The target was an actinomycete FMN-binding protein related to pyridoxamine 5'-phosphate oxidase: MTPEQARATFLSQPHAVLATADASGVPHLVPVVFAAIGDSLALVVDHKPKRSTDLKRLRNIAANPYVSLLAEHYDADWNALWWARADGTARVSPLTPEVLAAFRRKYPQHDAAPPAGPQVVVTVAKWSGWTAAARPAGGTGPA

The starting binder was a nanobody of 113 residues, numbered sequentially along the chain: QVQLQESGGGLVQPGGSLRLSCAASGTLSKIPVMGWYRQAPGKERELVASISNKGYTYYAESVEGRFTISRDNVKNTLYLQMNSLKPEDTAMYYCRDNIRGSWGQGTQVTVSS

Computed backbone of the complex, before any changes:
Amino acid sequence: MTPEQARATFLSQPHAVLATADASGVPHLVPVVFAAIGDSLALVVDHKPKRSTDLKRLRNIAANPYVSLLAEHYDADWNALWWARADGTARVSPLTPEVLAAFRRKYPQHDAAPPAGPQVVVTVAKWSGWTAAARPAGGTGPA
Amino acid sequence: QVQLQESGGGLVQPGGSLRLSCAASGTLSKIPVMGWYRQAPGKERELVASISNKGYTYYAESVEGRFTISRDNVKNTLYLQMNSLKPEDTAMYYCRDNIRGSWGQGTQVTVSS
Repeated sequence: MTPEQARATFLSQPHAVLATADASGVPHLVPVVFAAIGDSLALVVDHKPKRSTDLKRLRNIAANPYVSLLAEHYDADWNALWWARADGTARVSPLTPEVLAAFRRKYPQHDAAPPAGPQVVVTVAKWSGWTAAARPAGGTGPA
Repeated sequence: QVQLQESGGGLVQPGGSLRLSCAASGTLSKIPVMGWYRQAPGKERELVASISNKGYTYYAESVEGRFTISRDNVKNTLYLQMNSLKPEDTAMYYCRDNIRGSWGQGTQVTVSS
């Protein structure tokens, strides 16, 4: 999968897994929703949730800004397997109208209360991906 | 193995609408991600919109709010509804299986008075 192909595949996914690490490199994984902001990705954290994992990702980013986001697809037909990953750096900031608007566009069927913030914006340095189906439709291709 | 054929391009005035179709030879519902791309003269091919087999979408900022990607798995057809067309939307438009990387042959859209 080319970087452009990985980006295009990732951006139409409803969720991803966010990887962060603390200053010692201890990993943390959490499911997230996201929206595109130009060439960056935005996530929103709701301060009202009582889950400690929301706070851990923020502390990790403050101590170690390097993050990854993974989208993947499992299928019983292993020729349909793929994954796409964004690698970059994250910053935490107050929620902006631009990020809120991007979320509303991606999830227009949600009437949930708007998130209170903060936001996490990921500047993507590298797109990577893999597909079991990386071969063109050829006359000698597999069945 | 999926073959893709675009149709529905043409000449339209600014502010007009067109609906592009992409007929797939295989089972569209088994293609996890489909996309519409365009290439204007002298420019690189760019992503316009993509859609997952679960109906989640992405739109480039330049077309957000004006274009709608959809798929009809019964008819094995991908659509791009283009409204409020502008001269800068003039390009060859391609559909793509984003997982396999397969392209259609393209359909020309020209927006001019």

The site centred on the target's N-terminal helix, from Glu4 to Ser12. In the binder's CDR2 loop, Ser50 and Tyr58 hydrogen-bonded to this helix, while Tyr56 lay just past its end. CDR3 met target Glu4 and Gln5, binder Pro32 and Ile99 rested against target Trp82, and the binder's framework Glu64 formed a salt bridge with target Arg105. All structures and binding effects described here were computed, not measured.

## Design 1

Tyr56→Arg + Tyr58→Lys was predicted to diminish binding sharply relative to the starting nanobody. Binder Tyr56 had rested against target Pro14 and Tyr107, while Tyr58 had hydrogen-bonded to target Arg7 and covered Leu11 and Ala36. Flexible, positively charged chains were probably poor substitutes for rings on these largely nonpolar patches, though no reliable pose emerged to confirm it.

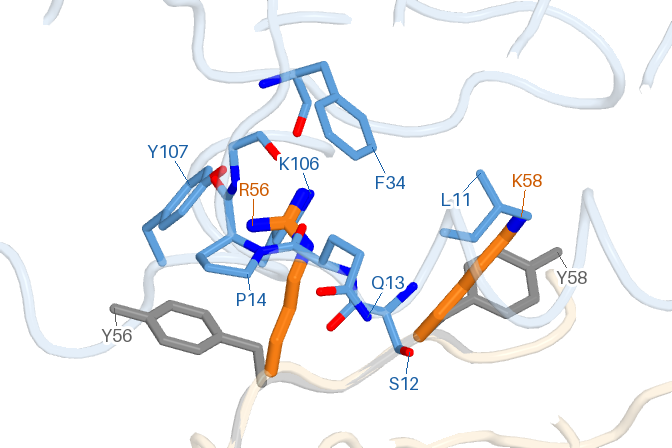
Tyr56→Arg + Tyr58→Lys overlaid on the earlier pose, with old side chains gray, new ones orange and target residues, including Leu11, Pro14 and Tyr107, blue. The close-ups each come from a single predicted structure, whose polar contacts are dashed; some don't hold up in repeat predictions, and the text doesn't count them.

## Design 2

With Val33→Tyr + Ser52→His, the nanobody was expected to be a much weaker binder than the start. Val33 in CDR1 had sat against target Thr9, and Ser52 in CDR2 had grazed target Ser12 and Gln13. The variant could not be placed with confidence, perhaps because the new rings needed more room than the helix left them.

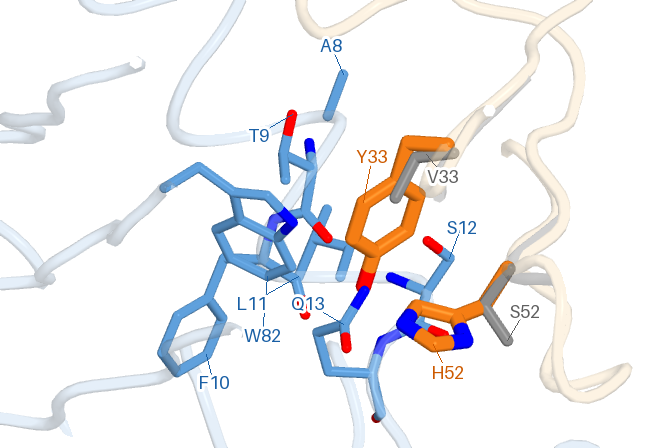
Val33→Tyr + Ser52→His overlaid on the earlier pose, beside target Thr9, Ser12 and Gln13.

## Design 3

Tyr58→Gly + Arg100→Asn brought a large predicted loss of binding. Glycine left no side chain to reach target Arg7, Leu11 or Ala36. In CDR3, Arg100 had touched target Ala133 near the like charge of Arg135. Asparagine could have eased that repulsion, but the pair gave no dependable complex.

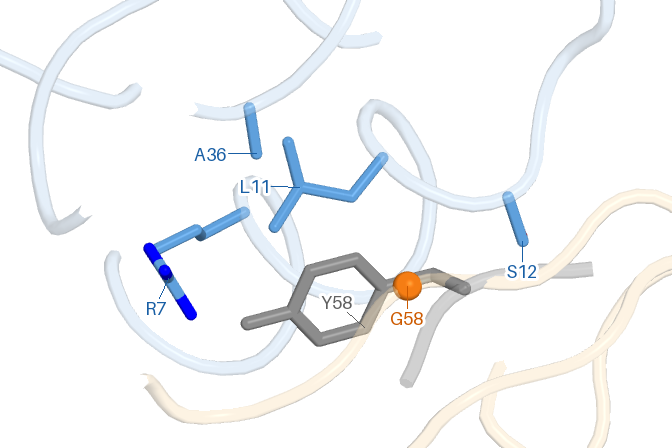
Tyr58→Gly beside target Arg7, Leu11 and Ala36.

## Design 4

A far weaker binder was also expected from Thr57→Asp + Tyr58→Ser. Binder Thr57 had only brushed target Leu11 and Ser12. Serine at 58 retained a hydroxyl, but was probably too short to reproduce tyrosine's bond to target Arg7 or its nonpolar packing. The new contacts remained uncertain.

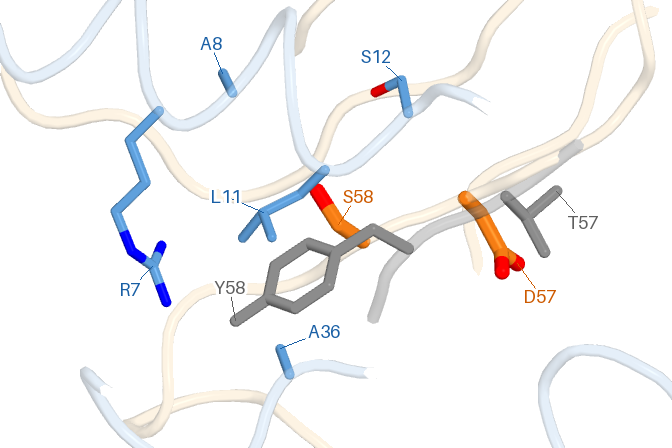
Thr57→Asp + Tyr58→Ser near target Arg7, Leu11, Ser12 and Ala36.

## Design 5

Tyr56→Leu + Thr57→Tyr was predicted to diminish binding greatly, even with Tyr58 intact. Leucine kept binder position 56 hydrophobic but lacked the flat face that had met target Pro14 and Tyr107, and prolines often stack well on aromatic rings. A tyrosine one position along apparently could not stand in, and no convincing pose was found.

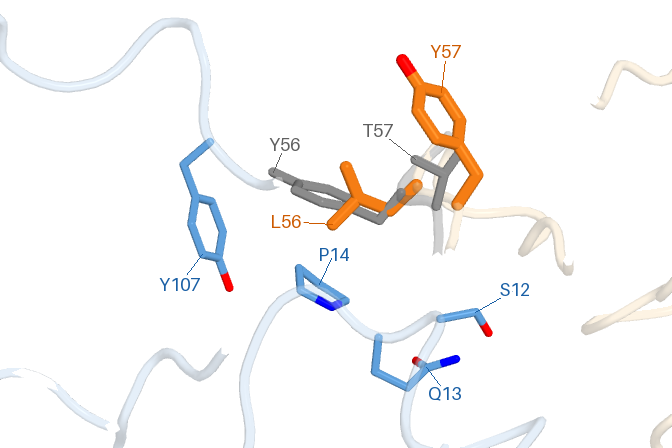
Tyr56→Leu + Thr57→Tyr near target Ser12, Pro14 and Tyr107.

## Design 6

Ser50→Gly + Tyr58→Arg was expected to make a much weaker binder. Glycine removed the hydroxyl that had bonded to the backbone of target Ala8, and arginine put a positive charge at the position facing target Arg7. Either the lost bond or repulsion could have contributed, but the modelled complex was too uncertain to tell.

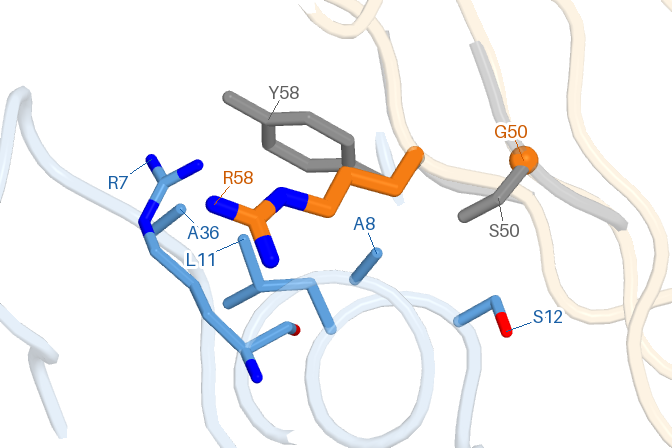
Ser50→Gly + Tyr58→Arg overlaid on the earlier pose, beside target Arg7, Ala8 and Leu11.

## Design 7

For Ser50→Tyr + Tyr58→Phe, predicted binding fell steeply, and no trustworthy pose remained. Phenylalanine preserved the ring at binder position 58 but lacked the hydroxyl for bonding to target Arg7. This did not show that the hydroxyl was essential, since the bulky tyrosine at 50 may have crowded target Ala8.

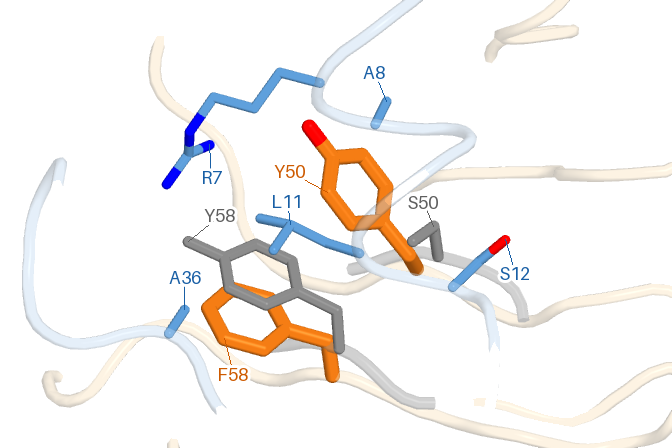
Ser50→Tyr + Tyr58→Phe with target Arg7, Ala8, Leu11 and Ser12.

## Design 8

Asn98→Tyr + Gly101→Asp, both in CDR3, was predicted to diminish binding severely. The backbone of binder Asn98 had hydrogen-bonded to target Gln5, which Gly101 had only skimmed. A backbone bond depends on loop shape, which a larger side chain or the loss of a flexible glycine might have altered. The variant had no reliable placement.

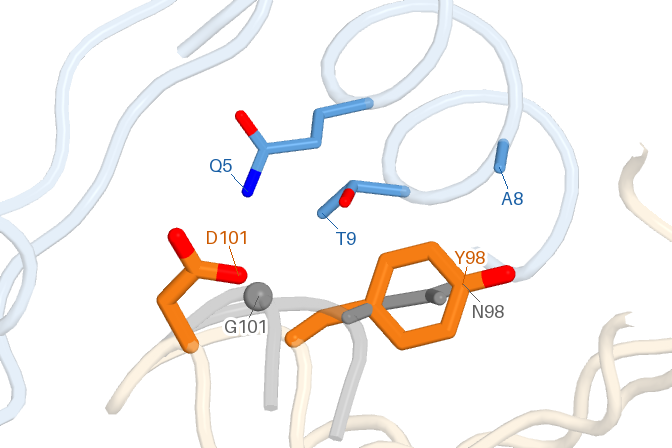
Asn98→Tyr + Gly101→Asp near target Gln5, Ala8 and Thr9.

## Design 9

Tyr58→Leu + Gly101→Ile was expected to be a far weaker binder, leaving the start as the best design so far. Leucine could in principle pack against target Leu11, but its side chain could not hydrogen-bond to target Arg7. Isoleucine added nonpolar bulk near the polar target Gln5. Neither new residue's contacts could be established.

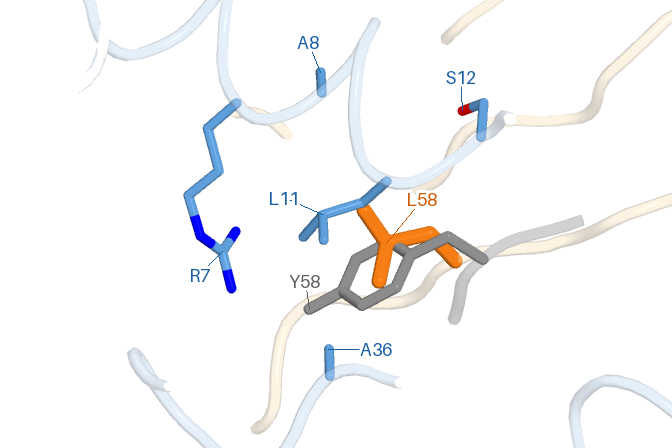
Tyr58→Leu beside target Arg7, Leu11 and Ala36.

## Design 10

Ser50→Pro + Thr57→Lys was predicted to boost binding. Binder Pro50 gave up serine's hydrogen bond to the backbone of target Ala8 and instead nestled against Ala8 and Ser12, a helical turn apart. Lys57 made only glancing contact with target Leu11. This suggested that proline's compact ring suited the small side chains on that face of the helix, although neither replacement was tested alone. Both were carried forward in the new best design so far.

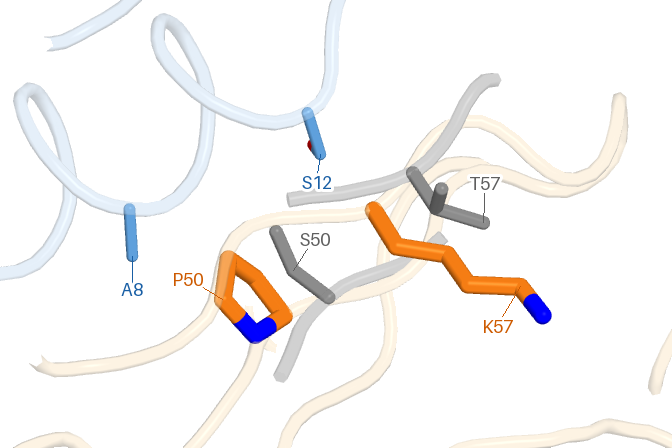
Ser50→Pro + Thr57→Lys with target Ala8 and Ser12.

## Design 11

Adding Tyr56→Arg + Tyr58→Gln to design 10 was expected to give a much weaker binder. It removed the rings that had covered target Pro14 and Tyr107 on one side and Arg7, Leu11 and Ala36 on the other. Glutamine can form hydrogen bonds, yet no credible pose resulted, consistent with a need for broad packing surfaces here.

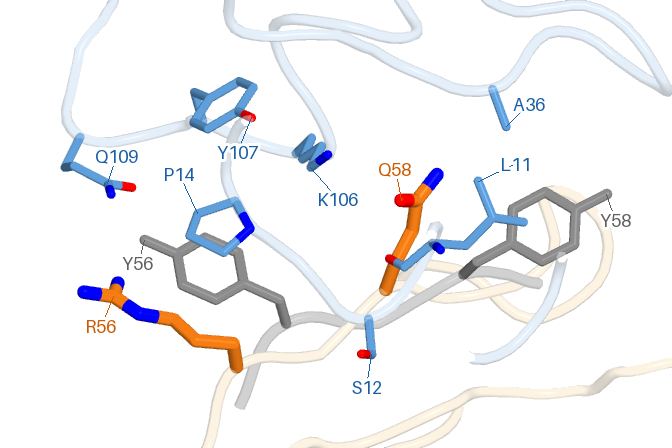
Tyr56→Arg + Tyr58→Gln near target Leu11, Pro14, Ala36 and Tyr107.

## Design 12

Tyr58→Val + Arg96→Asn was predicted to diminish binding relative to design 10. The shorter Val58 still reached target Leu11 but lost Arg7 and Ala36. Binder Arg96 had formed a salt bridge with target Glu4 and leaned on Gln5, whereas Asn96 held no lasting contact. Elsewhere, binder Arg45 paired with target Glu4 and binder Asn98 packed against target Gln5, which may have softened the loss.

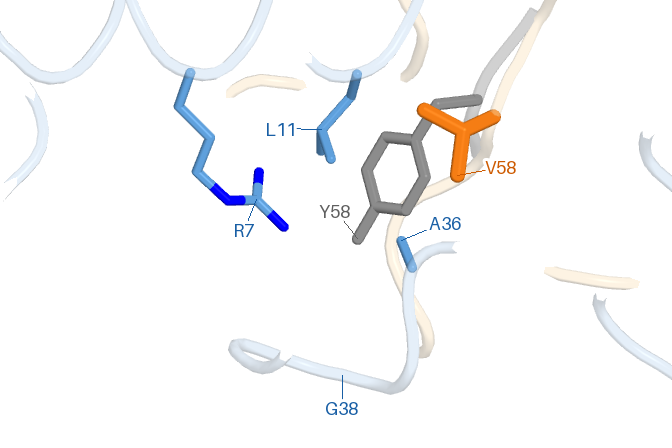
Tyr58→Val with target Arg7, Leu11, Ala36 and Gly38.

## Design 13

With Ile51→Tyr + Arg100→Lys, the nanobody was expected to be a stronger binder than design 10. Local contacts did not explain why: Tyr51, like isoleucine, scarcely met target Ser12, and Lys100, like arginine, lay against target Ala133. However, binder Lys54 gained a hydrogen bond to target Gln13 and contact with Pro14, while binder Tyr56 gained packing against target Ser12. CDR2 may therefore have settled more closely onto the target. Both replacements were kept in the best design so far.

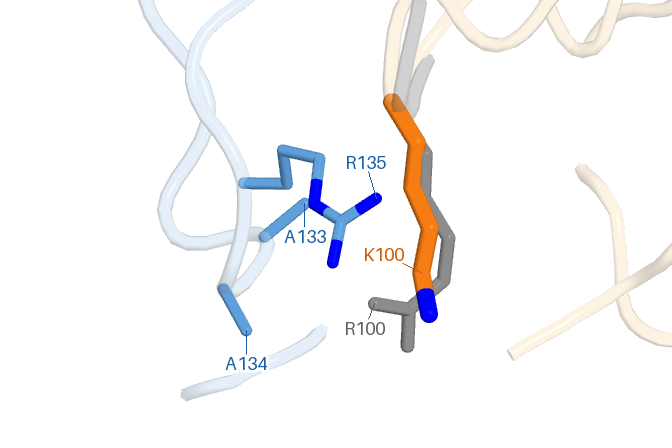
Arg100→Lys beside target Ala133, Ala134 and Arg135.

## Design 14

Pro50→Leu + Ser52→Arg caused a large drop in predicted binding from design 13. There, binder Pro50 had fitted against target Ala8 and Ser12, while binder Ser52 had touched Ser12 and hydrogen-bonded to its backbone. Larger side chains probably obstructed this close approach, though the variant yielded no dependable pose.

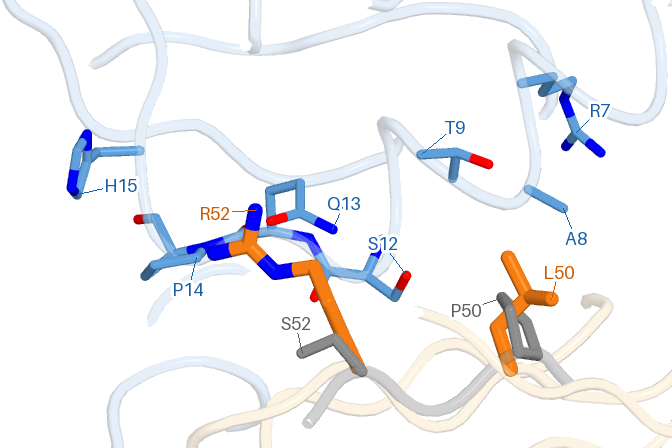
Pro50→Leu + Ser52→Arg overlaid on the earlier pose, near target Ala8, Ser12 and Gln13.

## Design 15

Pro50→Leu + Tyr58→Met was expected to be a far weaker binder than design 13. Leu50 still met target Ala8 and Ser12, but Met58 retained only target Leu11, losing Ala36 and the bond to Arg7. Binder Val33 and Leu47 also lost their packing against target Thr9 and Ala8, respectively, and binder Ser52 lost its bond to target Ser12. Leucine may have wedged the surfaces apart, although its effect could not be separated from methionine's.

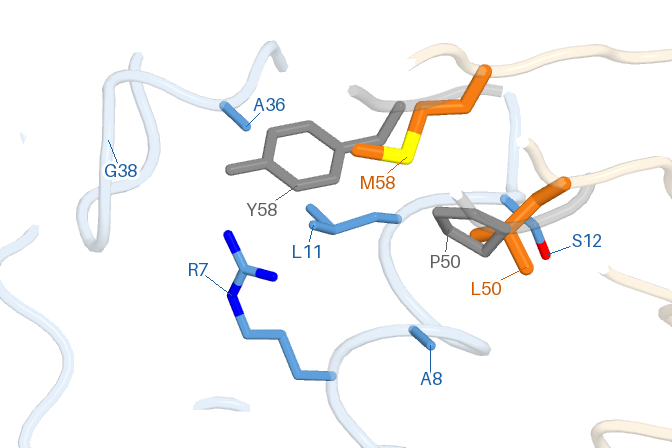
Pro50→Leu + Tyr58→Met with target Arg7, Ala8, Leu11, Ser12 and Ala36.

## What the predictions favored

The best overall was design 13, carrying Ser50→Pro + Ile51→Tyr + Thr57→Lys + Arg100→Lys. Its interface was modelled with confidence, and it was expected to be a much stronger binder than the start.

Its sequence was: QVQLQESGGGLVQPGGSLRLSCAASGTLSKIPVMGWYRQAPGKERELVAPYSNKGYKYYAESVEGRFTISRDNVKNTLYLQMNSLKPEDTAMYYCRDNIKGSWGQGTQVTVSS

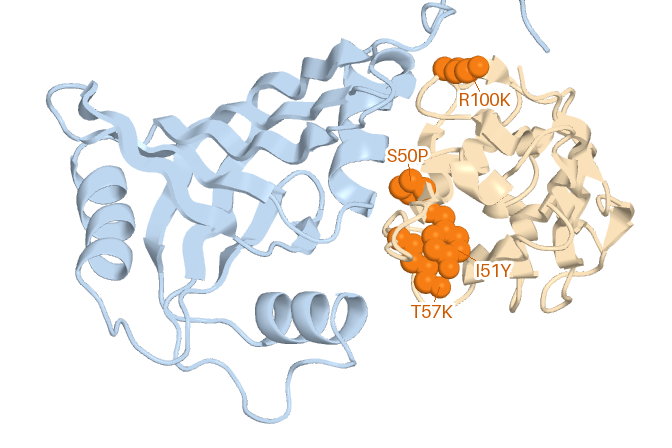
The whole final complex, with the target pale blue, the binder pale orange and the side chains that differ from the start as orange spheres.

The predictions favored a CDR2 that fitted closely around the target helix. That meant tyrosine at binder position 58, offering a ring to target Leu11 and Ala36 and a hydrogen bond to Arg7, and tyrosine at 56, against target Pro14 and Tyr107. Compact Pro50 and Ser52 suited the surface at target Ala8 and Ser12, while binder Lys54 supplied a polar contact to target Gln13.

Around that core, the favored binder kept nonpolar Pro32 and Ile99 on target Trp82, and Val33 and Leu47 along the helix. Its Asn98 hydrogen-bonded to target Gln5 and Thr9, and its acidic Glu64 paired with target Arg105. The more peripheral binder positions 51, 57 and 100 accepted tyrosine, lysine and lysine, respectively.

The predictions argued against replacing Tyr56 or Tyr58, placing bulky residues at 33, 50 or 52, or enlarging Asn98 or Gly101. Because replacements always came in pairs, these cautions were inferences, best supported at Tyr58, where every design with a substitute was predicted to bind more weakly.